# Antibody substitutions at a loop and its flanking helices on a Kaistia endonuclease

The surface covered by the binder consisted of a loop rich in arginine and histidine, the end of the helix leading into it, and a largely nonpolar face of a second helix. It belonged to the very-short-patch-repair endonuclease from Kaistia, and the binder was an antibody Fv. All structures were predicted, and every verdict on binding came from a computed assessment of the modelled interface rather than from measurement.

Target sequence: MTGSRKSSSNKPVAPLLRQRSHELRQAMSEPEQIIWKHLRAHRFHGLGFRRQVPIAGCVVDFVCHERRLIVEIDGATHGADEAIRRDEARTRRLEAEGYRVVRYWNNDIMTNLDGVLLDLVGVLAQEWTE

Starting Fv: VH: DVQLQESGPSLVKPSQTLSLTCSVTGDSVASGAWSWIRKFPGNRLEYMGYVSDDGDDFYNPSLKSRISITRDTSKNQYYLDLNSVTTEDTATYYCANNALAYWGQGTLVTVSA VL: DIVLTQSPATLSVTPGNSVSLSCRASQSVSPRRHWYQQKSHESPRLLIKFGSILESGIPSRFSGSGSGTDFTLSINSVETEDFGMYFCQQAYDDPYTFGGGTKLEIK

Computed backbone of the complex, before any changes:
């Protein structure tokens, strides 16, 4: 008369955060699409970048876990002190998890992609210690 | 130290499938993106495509109906299958990582009746 | 596909002299432009990535310069081991494409 019951001790990623990450990957902005074209498929120094990844309660634009580097794409209209404080708090949260955060403006990606990618090369070189 | 090595037949008949293996040491095929490139007589290089750990694979449109690139993570190998070959597919075939920084030695495949 | 046109097709040089190899792209491929060397019976060897960054282990006599549509590989004081084929390559758009090559040979 007793049925067998199965239980799991799995601790999956919270469903809401996972769902939001999926939705954001499907709706990248034009600057995000441009930078992703150059990061995808290990084409940037052979490094694996992922997009729209939940880390420490944030959904980050791009991350290379191997180098613990997060790349964020920000709007060029950041002028309010409140937005600046929010970015700083977000950065501190991500840094507490052991990540370095670099940020690039939408306009810099749209008008100076070469400079953005070369800066990113320089960022990775600074962490390239044997 | 990443090393790649191609293996497979050196002679394939027209209309058959060309199947090559790339064996990888010093890195995991399960992580990364892994490419095939070929060099025709006359020194023309052609990028064929890649298989990627995130499923974002790519095949050159000139080959897309004939080409398949797959991997076996348990053997740490990835593969090229090129269907319906003709003599125009005669080339030296290279495997490489998708940054094209590490290359195999190359294997000449001749397609001949 | 982005077309890369290399010139010259063949370049004869006496060891010790300096040379420049040219690559022209059908559209800007900046910054995803690279240079490879291939000697007889060897696989291609990456020399320069992103137009000007020297790959680890490549001698400093090699350098890259130029723009996204016109870029150059320079070899200062050519040595005998430098003879072989040189290819430019773009990784800006899929599929990646290569130039037709420049053969560097002894004069």
């Amino acid at each position: 008369m007793t049925g067998s019951r199965k239980s799991s001790s799995n601790k999956p990623v919270a469903p809401l955060l996972r769902q939001r990450s999926h939705e954001l990957r499907q709706a990248m902005s034009e600057p995000e699409q441009i930078i992703w074209k150059h990061l995808r498929a290990h084409r940037f120094h052979g490094l694996g970048f992922r997009r729209q990844v939940p880390i420490a309660g944030c959904v980050v634009d791009f991350v290379c876990h191997e180098r613990r580097l997060i790349v964020e794409i920000d709007g060029a209209t950041h002028g309010a002190d409140e937005a600046i404080r929010r970015d700083e708090a977000r950065t501190r949260r991500l840094e507490a998890e052991g990540y370095r955060v670099v940020r690039y403006w939408n306009n810099d990606i749209m008008t100076n992609l070469d400079g953005v990618l070369l800066d990113l090369v320089g960022v990775l070189a600074q962490e390239w210690t044997e | 130290d990443v090393q790649l090595q191609e293996s497979g037949p050196s002679l394939v008949k027209p209309s058959q499938t060309l199947s090559l293996t790339c064996s990888v040491t010093g890195d995991s095929v399960a992580s990364g993106a892994w490419s095939w490139i070929r060099k025709f007589p006359g020194n023309r290089l052609e990028y064929m495509g890649y298989v990627s750990d995130d499923g974002d694979d790519f095949y050159n449109p000139s080959l897309k109906s004939r080409i398949s690139i797959t991997r076996d993570t348990s053997k740490n190998q990835y593969y090229l299958d090129l269907n319906s070959v003709t003599t125009e597919d005669t080339a030296t075939y290279y495997c490489a990582n998708n940054a094209l920084a590490y290359w195999g030695q190359g294997t000449l495949v001749t397609v001949s009746a | 596909d982005i077309v890369l046109t290399q010139s010259p097709a063949t370049l004869s040089v006496t060891p010790g002299n300096s040379v420049s190899l040219s690559c022209r792209a059908s559209q800007s491929v900046s910054p995803r432009r690279h240079w490879y060397q291939q000697k007889s019976h060897e696989s291609p060897r990456l020399l320069i990535k992103f137009g000007s960054i020297l790959e680890s282990g490549i001698p400093s006599r090699f350098s890259g310069s130029g723009s996204g549509t016109d870029f150059t590989l320079s070899i200062n004081s050519v040595e005998t081991e430098d003879f072989g084929m040189y290819f430019c390559q773009q990784a800006y758009d899929d599929p990646y494409t290569f130039g037709g090559g420049t053969k560097l040979e002894i004069k």

Binder residues carry the prefix H: for the heavy chain or L: for the light chain, while target residues have no prefix. Numbering is sequential along each chain and follows no antibody scheme. Each mutant was made from, and compared with, the best design up to that point, called the baseline.

## The light chain against the helices

Changing L: isoleucine 53 to valine left predicted binding about the same. L:Ile53, in CDR-L2, had rested against Val121 on the nonpolar helix face, and the shorter valine only grazed Val121 and Leu118. That contact apparently contributed little, and the baseline kept isoleucine.

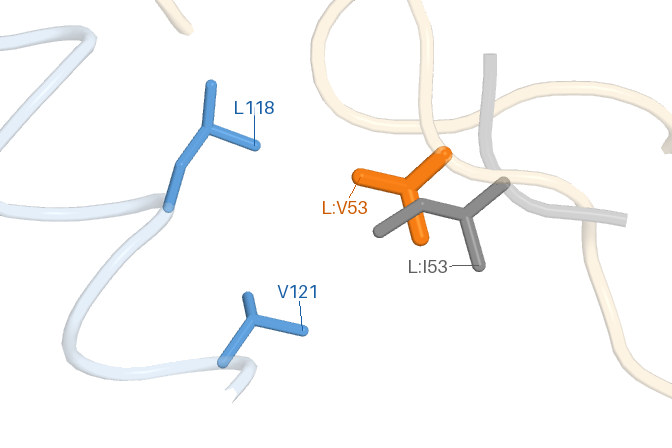
L: isoleucine 53 to valine is shown near Leu118 and Val121, with the old side chain gray, the new one orange and target residues blue, as in all close-ups. Only one of the repeated predictions is pictured each time, with dashes for its possible hydrogen bonds; a bond that most other predictions lack is treated as absent in the text.

A mutant combining H: glycine 32 to serine with L: tyrosine 92 to phenylalanine was a better predicted binder. In CDR-H1, glycine had offered His42 only a backbone hydrogen bond, whereas serine both hydrogen-bonded to the histidine and packed against it. In CDR-L3, phenylalanine lay against His38 as tyrosine had, suggesting that the ring was sufficient without its hydroxyl. Neither substitution was tested alone, so the gain belonged to the pair, and both entered the baseline.

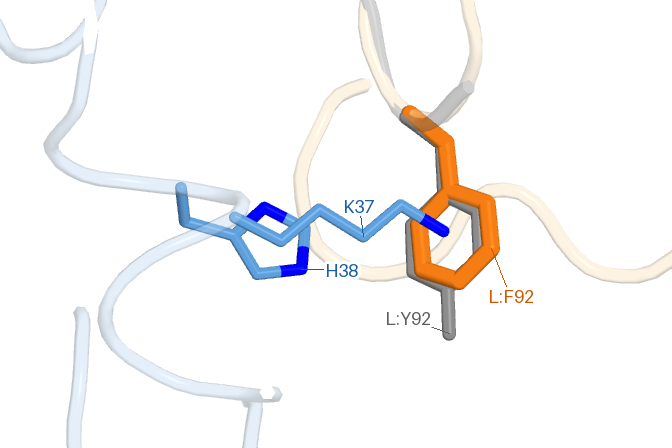
L: tyrosine 92 to phenylalanine is shown with Lys37 and His38.

## Around Ala41, His42 and Lys37

Replacing H: aspartate 53 with histidine produced no appreciable change in rank. This CDR-H2 aspartate had hydrogen-bonded to His42, packed against it and formed a salt bridge with Arg50. Histidine preserved only the packing, so the polar contacts appeared dispensable, at least with a ring in their place. The aspartate stayed.

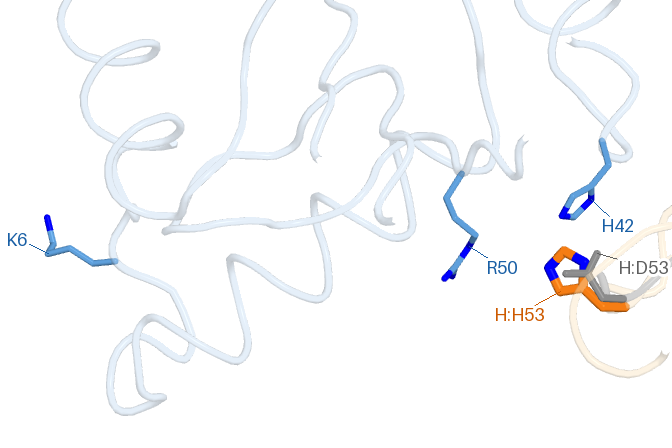
H: aspartate 53 to histidine is shown with Lys6, His42 and Arg50.

The substitution of H: alanine 33 to isoleucine was computed to be highly unfavorable. The alanine methyl group in CDR-H1 had nestled against Ala41 and His42, but with isoleucine the Fv could not be placed reliably on the target. A bulky, branched side chain probably did not fit so close to the loop, and it was rejected.

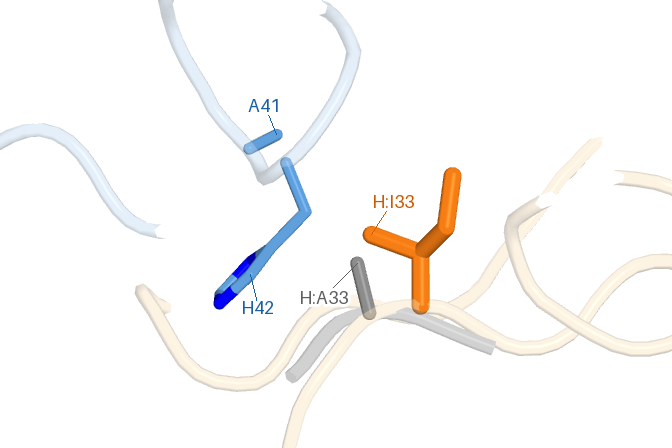
H: alanine 33 to isoleucine is shown with Ala41 and His42.

Exchanging L: aspartate 93 for tyrosine was computed to be roughly neutral. The CDR-L3 aspartate had formed a salt bridge with Lys37, while tyrosine found no consistent partner. Exposed ion pairs often add little because water solvates both charges well, which may have applied here. The baseline was unchanged.

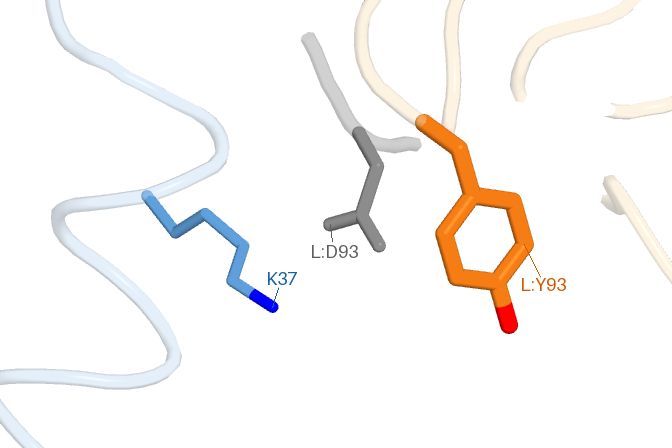
L: aspartate 93 to tyrosine is shown with Lys37.

Together, H: aspartate 54 to glutamate and H: asparagine 98 to leucine gave a much poorer predicted binder. H:Asp54 had made only marginal contact with Ala41 and Arg50, while H:Asn98 in CDR-H3 had hydrogen-bonded to the Ala41 backbone. The mutant had no dependable binding pose and was dropped. Leucine cannot make that side-chain hydrogen bond, which offered a plausible cause, although the longer glutamate could not be excluded.

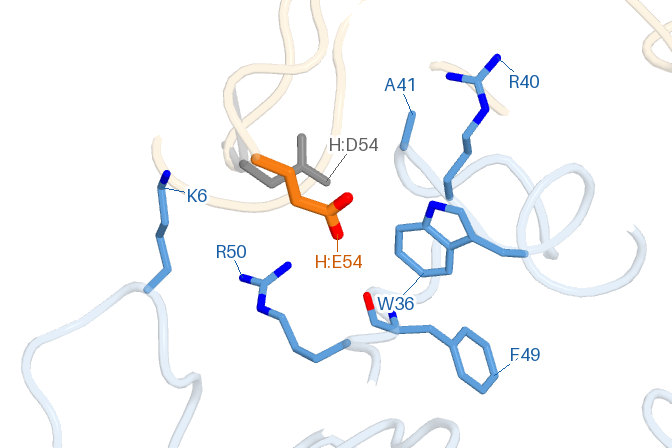
H: aspartate 54 to glutamate is laid onto the earlier design's pose, near Trp36, Arg40, Ala41, Phe49 and Arg50.

The mutant carrying H: serine 32 to tyrosine and H: aspartate 53 to serine ranked far worse. Both original residues had hydrogen-bonded to and packed against His42, and the aspartate had also paired with Arg50. The altered complex was too uncertain for new contacts to be assigned. Tyrosine may have crowded a site that accepted glycine and serine, or changing both neighbors of His42 at once may have been too disruptive. Neither substitution was kept.

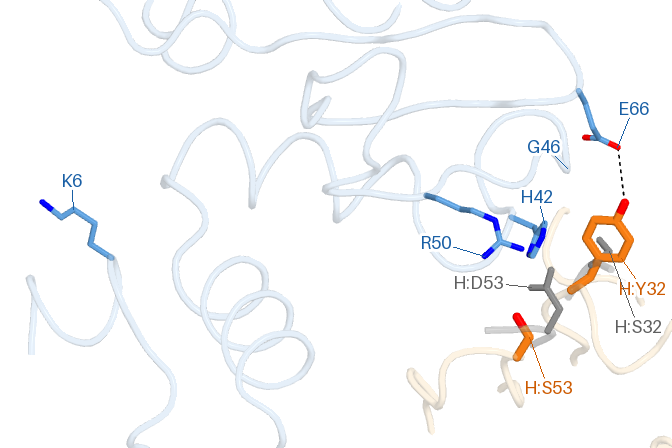
H: serine 32 to tyrosine and H: aspartate 53 to serine are shown with Lys6, His42, Gly46, Arg50 and Glu66.

## Around Arg40 and Arg43

With H: alanine 33 to arginine and L: arginine 32 to leucine, the Fv was expected to be a weaker binder. H:Arg33 hydrogen-bonded to the Ala41 backbone and lay against His42 and Arg43, bringing a positive charge close to the latter. In CDR-L1, leucine removed a similar repulsion with Arg43 and packed on Phe44, but gave up the arginine's packing and backbone hydrogen bonds at His38 and Arg43.

The surrounding interface also shifted. H:Tyr50 lost its hydrogen bond to Arg40 and its packing on Ala41, and H:Asp53 lost its hydrogen bond to His42. New contacts formed between H:Ala99 and His45, L:Ser28 and Asp114, and L:Lys49 and Trp128. The heavy-chain losses were consistent with crowding at H: position 33, but the two substitutions could not be separated, and both were discarded.

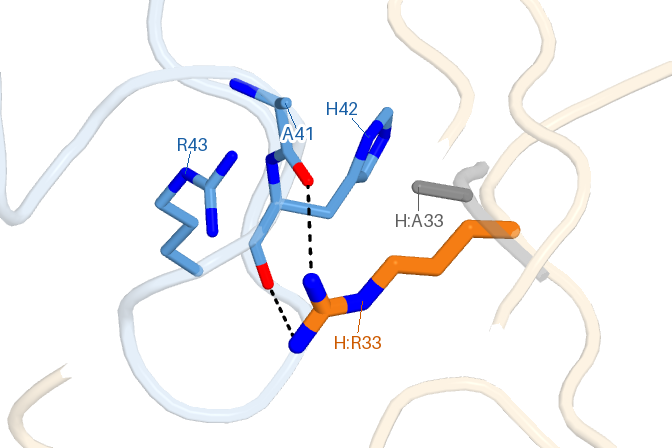
H: alanine 33 to arginine is shown with Ala41, His42 and Arg43.

Pairing L: aspartate 94 to glutamine with L: tyrosine 96 to tryptophan was computed to be strongly unfavorable. In CDR-L3, L:Asp94 had formed salt bridges with Arg40 and Arg43, and L:Tyr96 had hydrogen-bonded to Arg43 and lain against it. No credible pose emerged for the mutant, which was set aside. Loss of the negative charge, the larger ring, or both could have disturbed the site around these arginines.

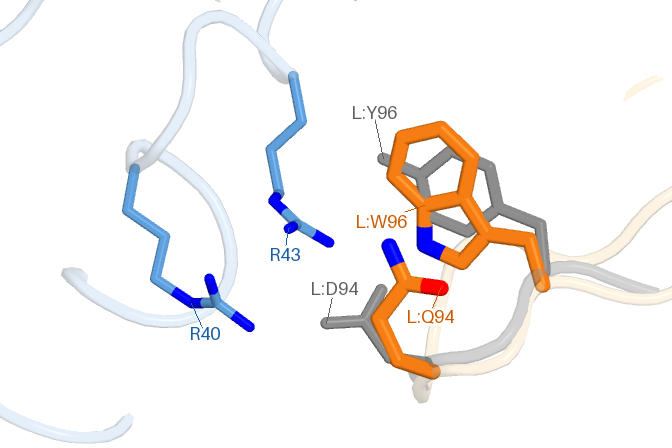
L: aspartate 94 to glutamine and L: tyrosine 96 to tryptophan are laid onto the earlier design's pose beside Arg40 and Arg43.

A mutant with H: serine 31 changed to arginine ranked about level with the baseline. This CDR-H1 position hydrogen-bonded to His42 through its backbone both before and after, which probably explained why the side chain mattered so little. Serine was retained.

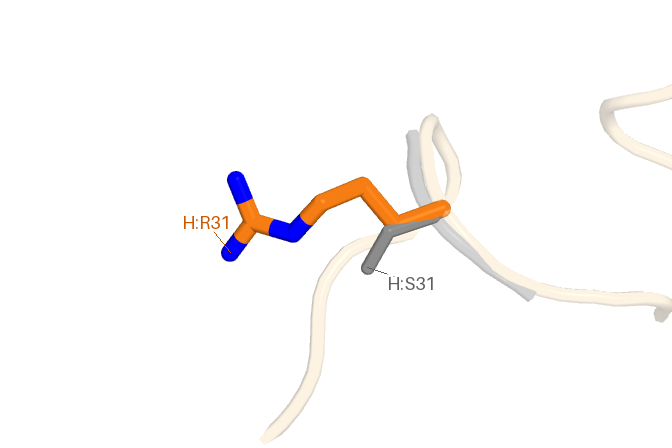
H: serine 31 to arginine is shown with no target residue near enough to be drawn.

The combination of H: serine 52 to alanine and L: aspartate 94 to lysine was expected to be a far weaker binder. H:Ser52 had only brushed Ala41 and His42, whereas lysine put a positive charge where aspartate had bridged Arg40 and Arg43. The model gave no trustworthy arrangement of the complex. Charge reversal seemed the likelier cause, though it was not isolated, and neither change was carried forward.

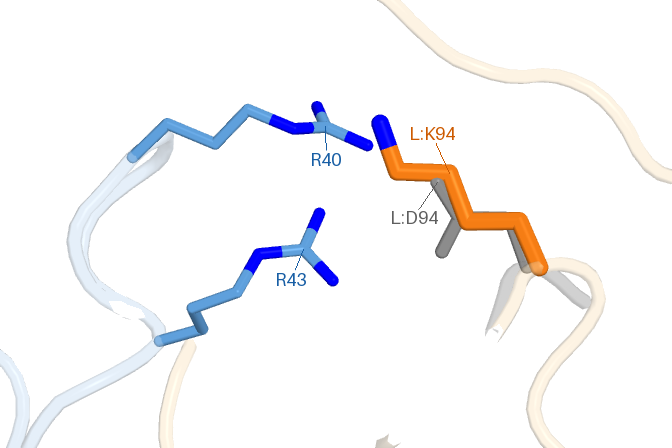
L: aspartate 94 to lysine is laid onto the earlier design's pose beside Arg40 and Arg43.

Introducing H: aspartate 53 to threonine alongside H: aspartate 56 to asparagine also gave a much poorer predicted binder. The pair removed the CDR-H2 charges that had met Arg50 and Arg40, respectively, and left the pose unresolved. Because histidine had been tolerated at H: position 53, losing that charge alone was an unlikely explanation. Loss of the Arg40 salt bridge, a poor fit of threonine, or their combined effect remained possible. Both aspartates stayed.

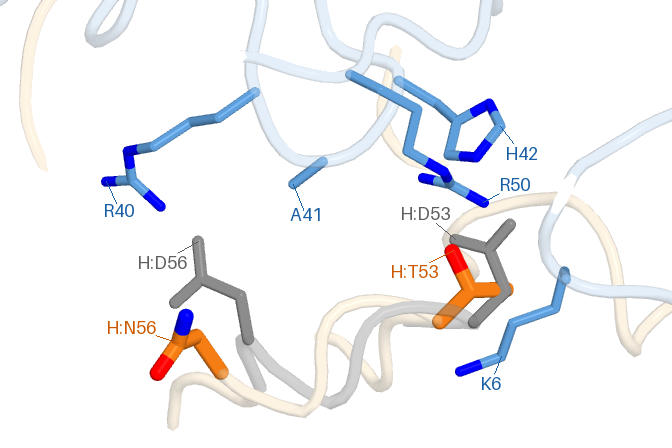
H: aspartate 56 to asparagine and H: aspartate 53 to threonine are laid onto the earlier design's pose, with Lys6, Arg40, Ala41, His42 and Arg50.

The mutant with L: phenylalanine 50 to lysine and L: aspartate 94 to glutamate ranked far below the baseline. The CDR-L2 phenylalanine had packed against Phe44 and His45, and lysine replaced its ring with a flexible, charged chain. Glutamate kept the charge suited to Arg40 and Arg43 but lengthened its reach. With no reliable pose to examine, either lost aromatic packing or altered salt-bridge geometry could have been responsible, and the mutant was not adopted.

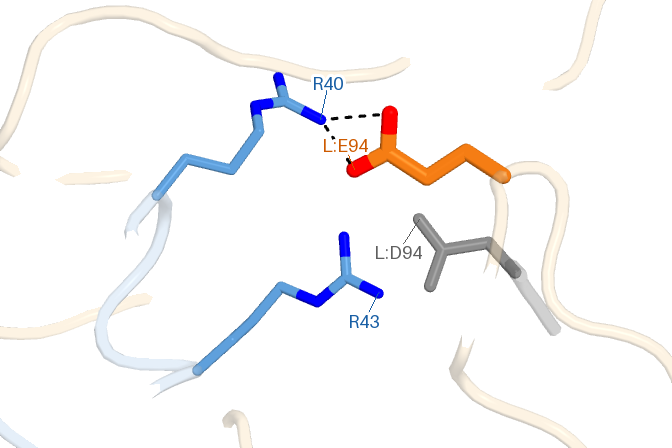
L: aspartate 94 to glutamate is shown with Arg40 and Arg43.

## The Arg43 to His45 stretch and the adjoining helix

Changing H: alanine 101 to glutamine was computed to be favorable. Alanine at this CDR-H3 position had made no lasting contact with the target, whereas glutamine packed against His45. The longer side chain apparently spanned a gap at the interface, and it joined the baseline.

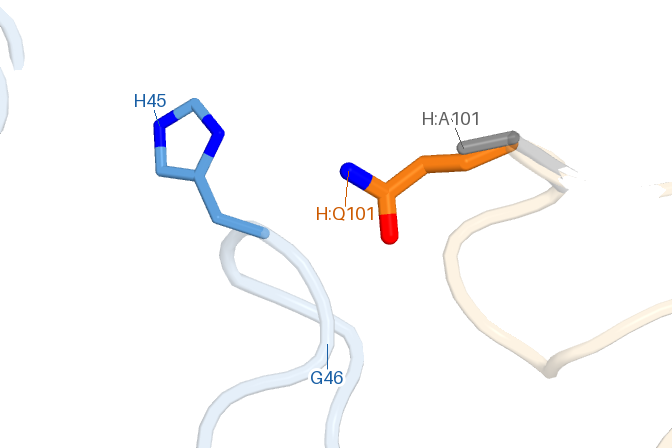
H: alanine 101 to glutamine is shown with His45 and Gly46.

The substitution of L: arginine 32 to isoleucine gave a much better predicted binder. Arginine had packed against His38 and Arg43 and hydrogen-bonded to both backbones and to the His38 side chain, but its charge sat close to that of Arg43. Isoleucine instead packed on Phe44 and Leu117. Relief of repulsion and a nonpolar fit evidently outweighed the lost contacts, which included those of L:Ser30 and L:Pro31 with Asp114. Isoleucine was carried forward. Since leucine here had also reached Phe44, the result hinted that H:Arg33 had been the liability in that earlier pair.

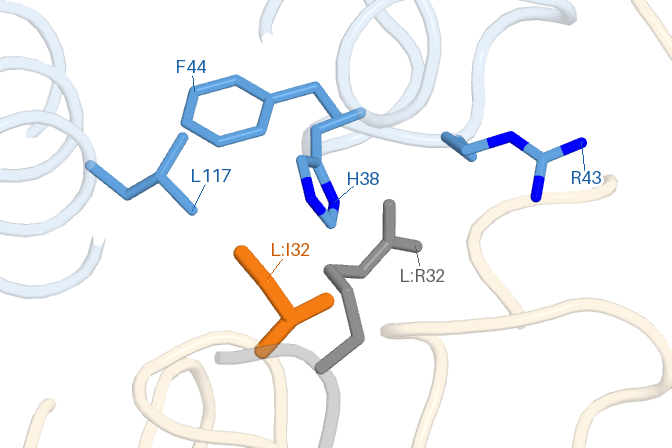
L: arginine 32 to isoleucine is shown with His38, Arg43, Phe44 and Leu117.

Replacing L: tyrosine 96 with leucine yielded a mutant that ranked worse. Tyrosine had packed against Arg43, which leucine scarcely reached. An aromatic face interacts well with a guanidinium group, and a shorter aliphatic chain probably could not supply the same support. Tyrosine remained.

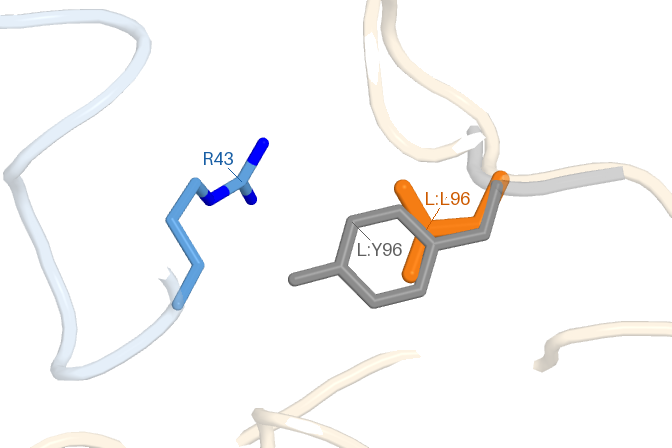
L: tyrosine 96 to leucine is shown beside Arg43, with the old binder laid onto the new pose.

## The complex as a whole

The best design carried H: glycine 32 to serine, H: alanine 101 to glutamine, L: arginine 32 to isoleucine and L: tyrosine 92 to phenylalanine. It was expected to be a far stronger binder than the starting Fv, and its interface was predicted with confidence. In that model, H:Gln101 also hydrogen-bonded to His45, H:Ser32 kept only its packing on His42, and L:Phe92 extended to Leu113.

Final Fv: VH: DVQLQESGPSLVKPSQTLSLTCSVTGDSVASSAWSWIRKFPGNRLEYMGYVSDDGDDFYNPSLKSRISITRDTSKNQYYLDLNSVTTEDTATYYCANNALQYWGQGTLVTVSA VL: DIVLTQSPATLSVTPGNSVSLSCRASQSVSPIRHWYQQKSHESPRLLIKFGSILESGIPSRFSGSGSGTDFTLSINSVETEDFGMYFCQQAFDDPYTFGGGTKLEIK

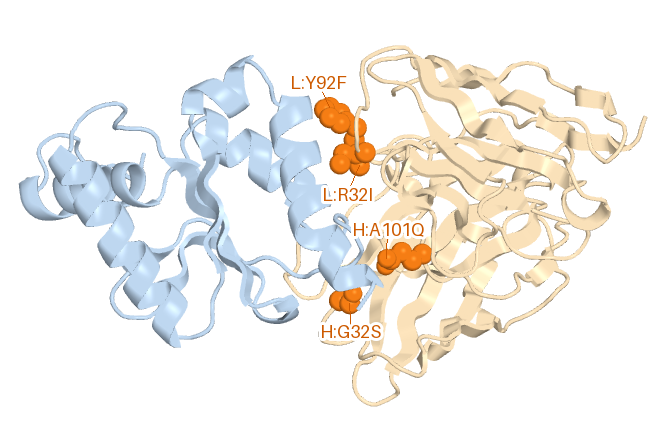
The final complex is shown with the target pale blue, the binder pale orange and the side chains that differ from the start as orange spheres.

## What the predictions favored on this surface

The predictions favored a branched nonpolar residue at L: position 32, facing Phe44 and Leu117, and a side chain long enough to reach His45, such as glutamine, at H: position 101. Beside Ala41 and His42 they favored small residues, with alanine at H: position 33 and serine at H: position 32, the latter gaining only in company with L:Phe92 against His38.

Arg40 and Arg43 were best matched by L:Asp94, H:Asp56 and the ring of L:Tyr96, with H:Tyr50 supplying hydrogen bonds. H:Asn98 held the Ala41 backbone, and L:Phe50 covered Phe44, His45, Val121 and Trp128. The case for keeping L:Asp94, H:Asp56, H:Asn98 and L:Phe50 rested on paired substitutions, and H:Tyr50 was never varied. H: positions 31 and 53 and L: positions 53 and 93 each tolerated the single substitution tried. The features to avoid, as modelled, were positive charge near Arg43, added bulk against Ala41 and His42, and loss of the acidic and aromatic partners of the loop arginines.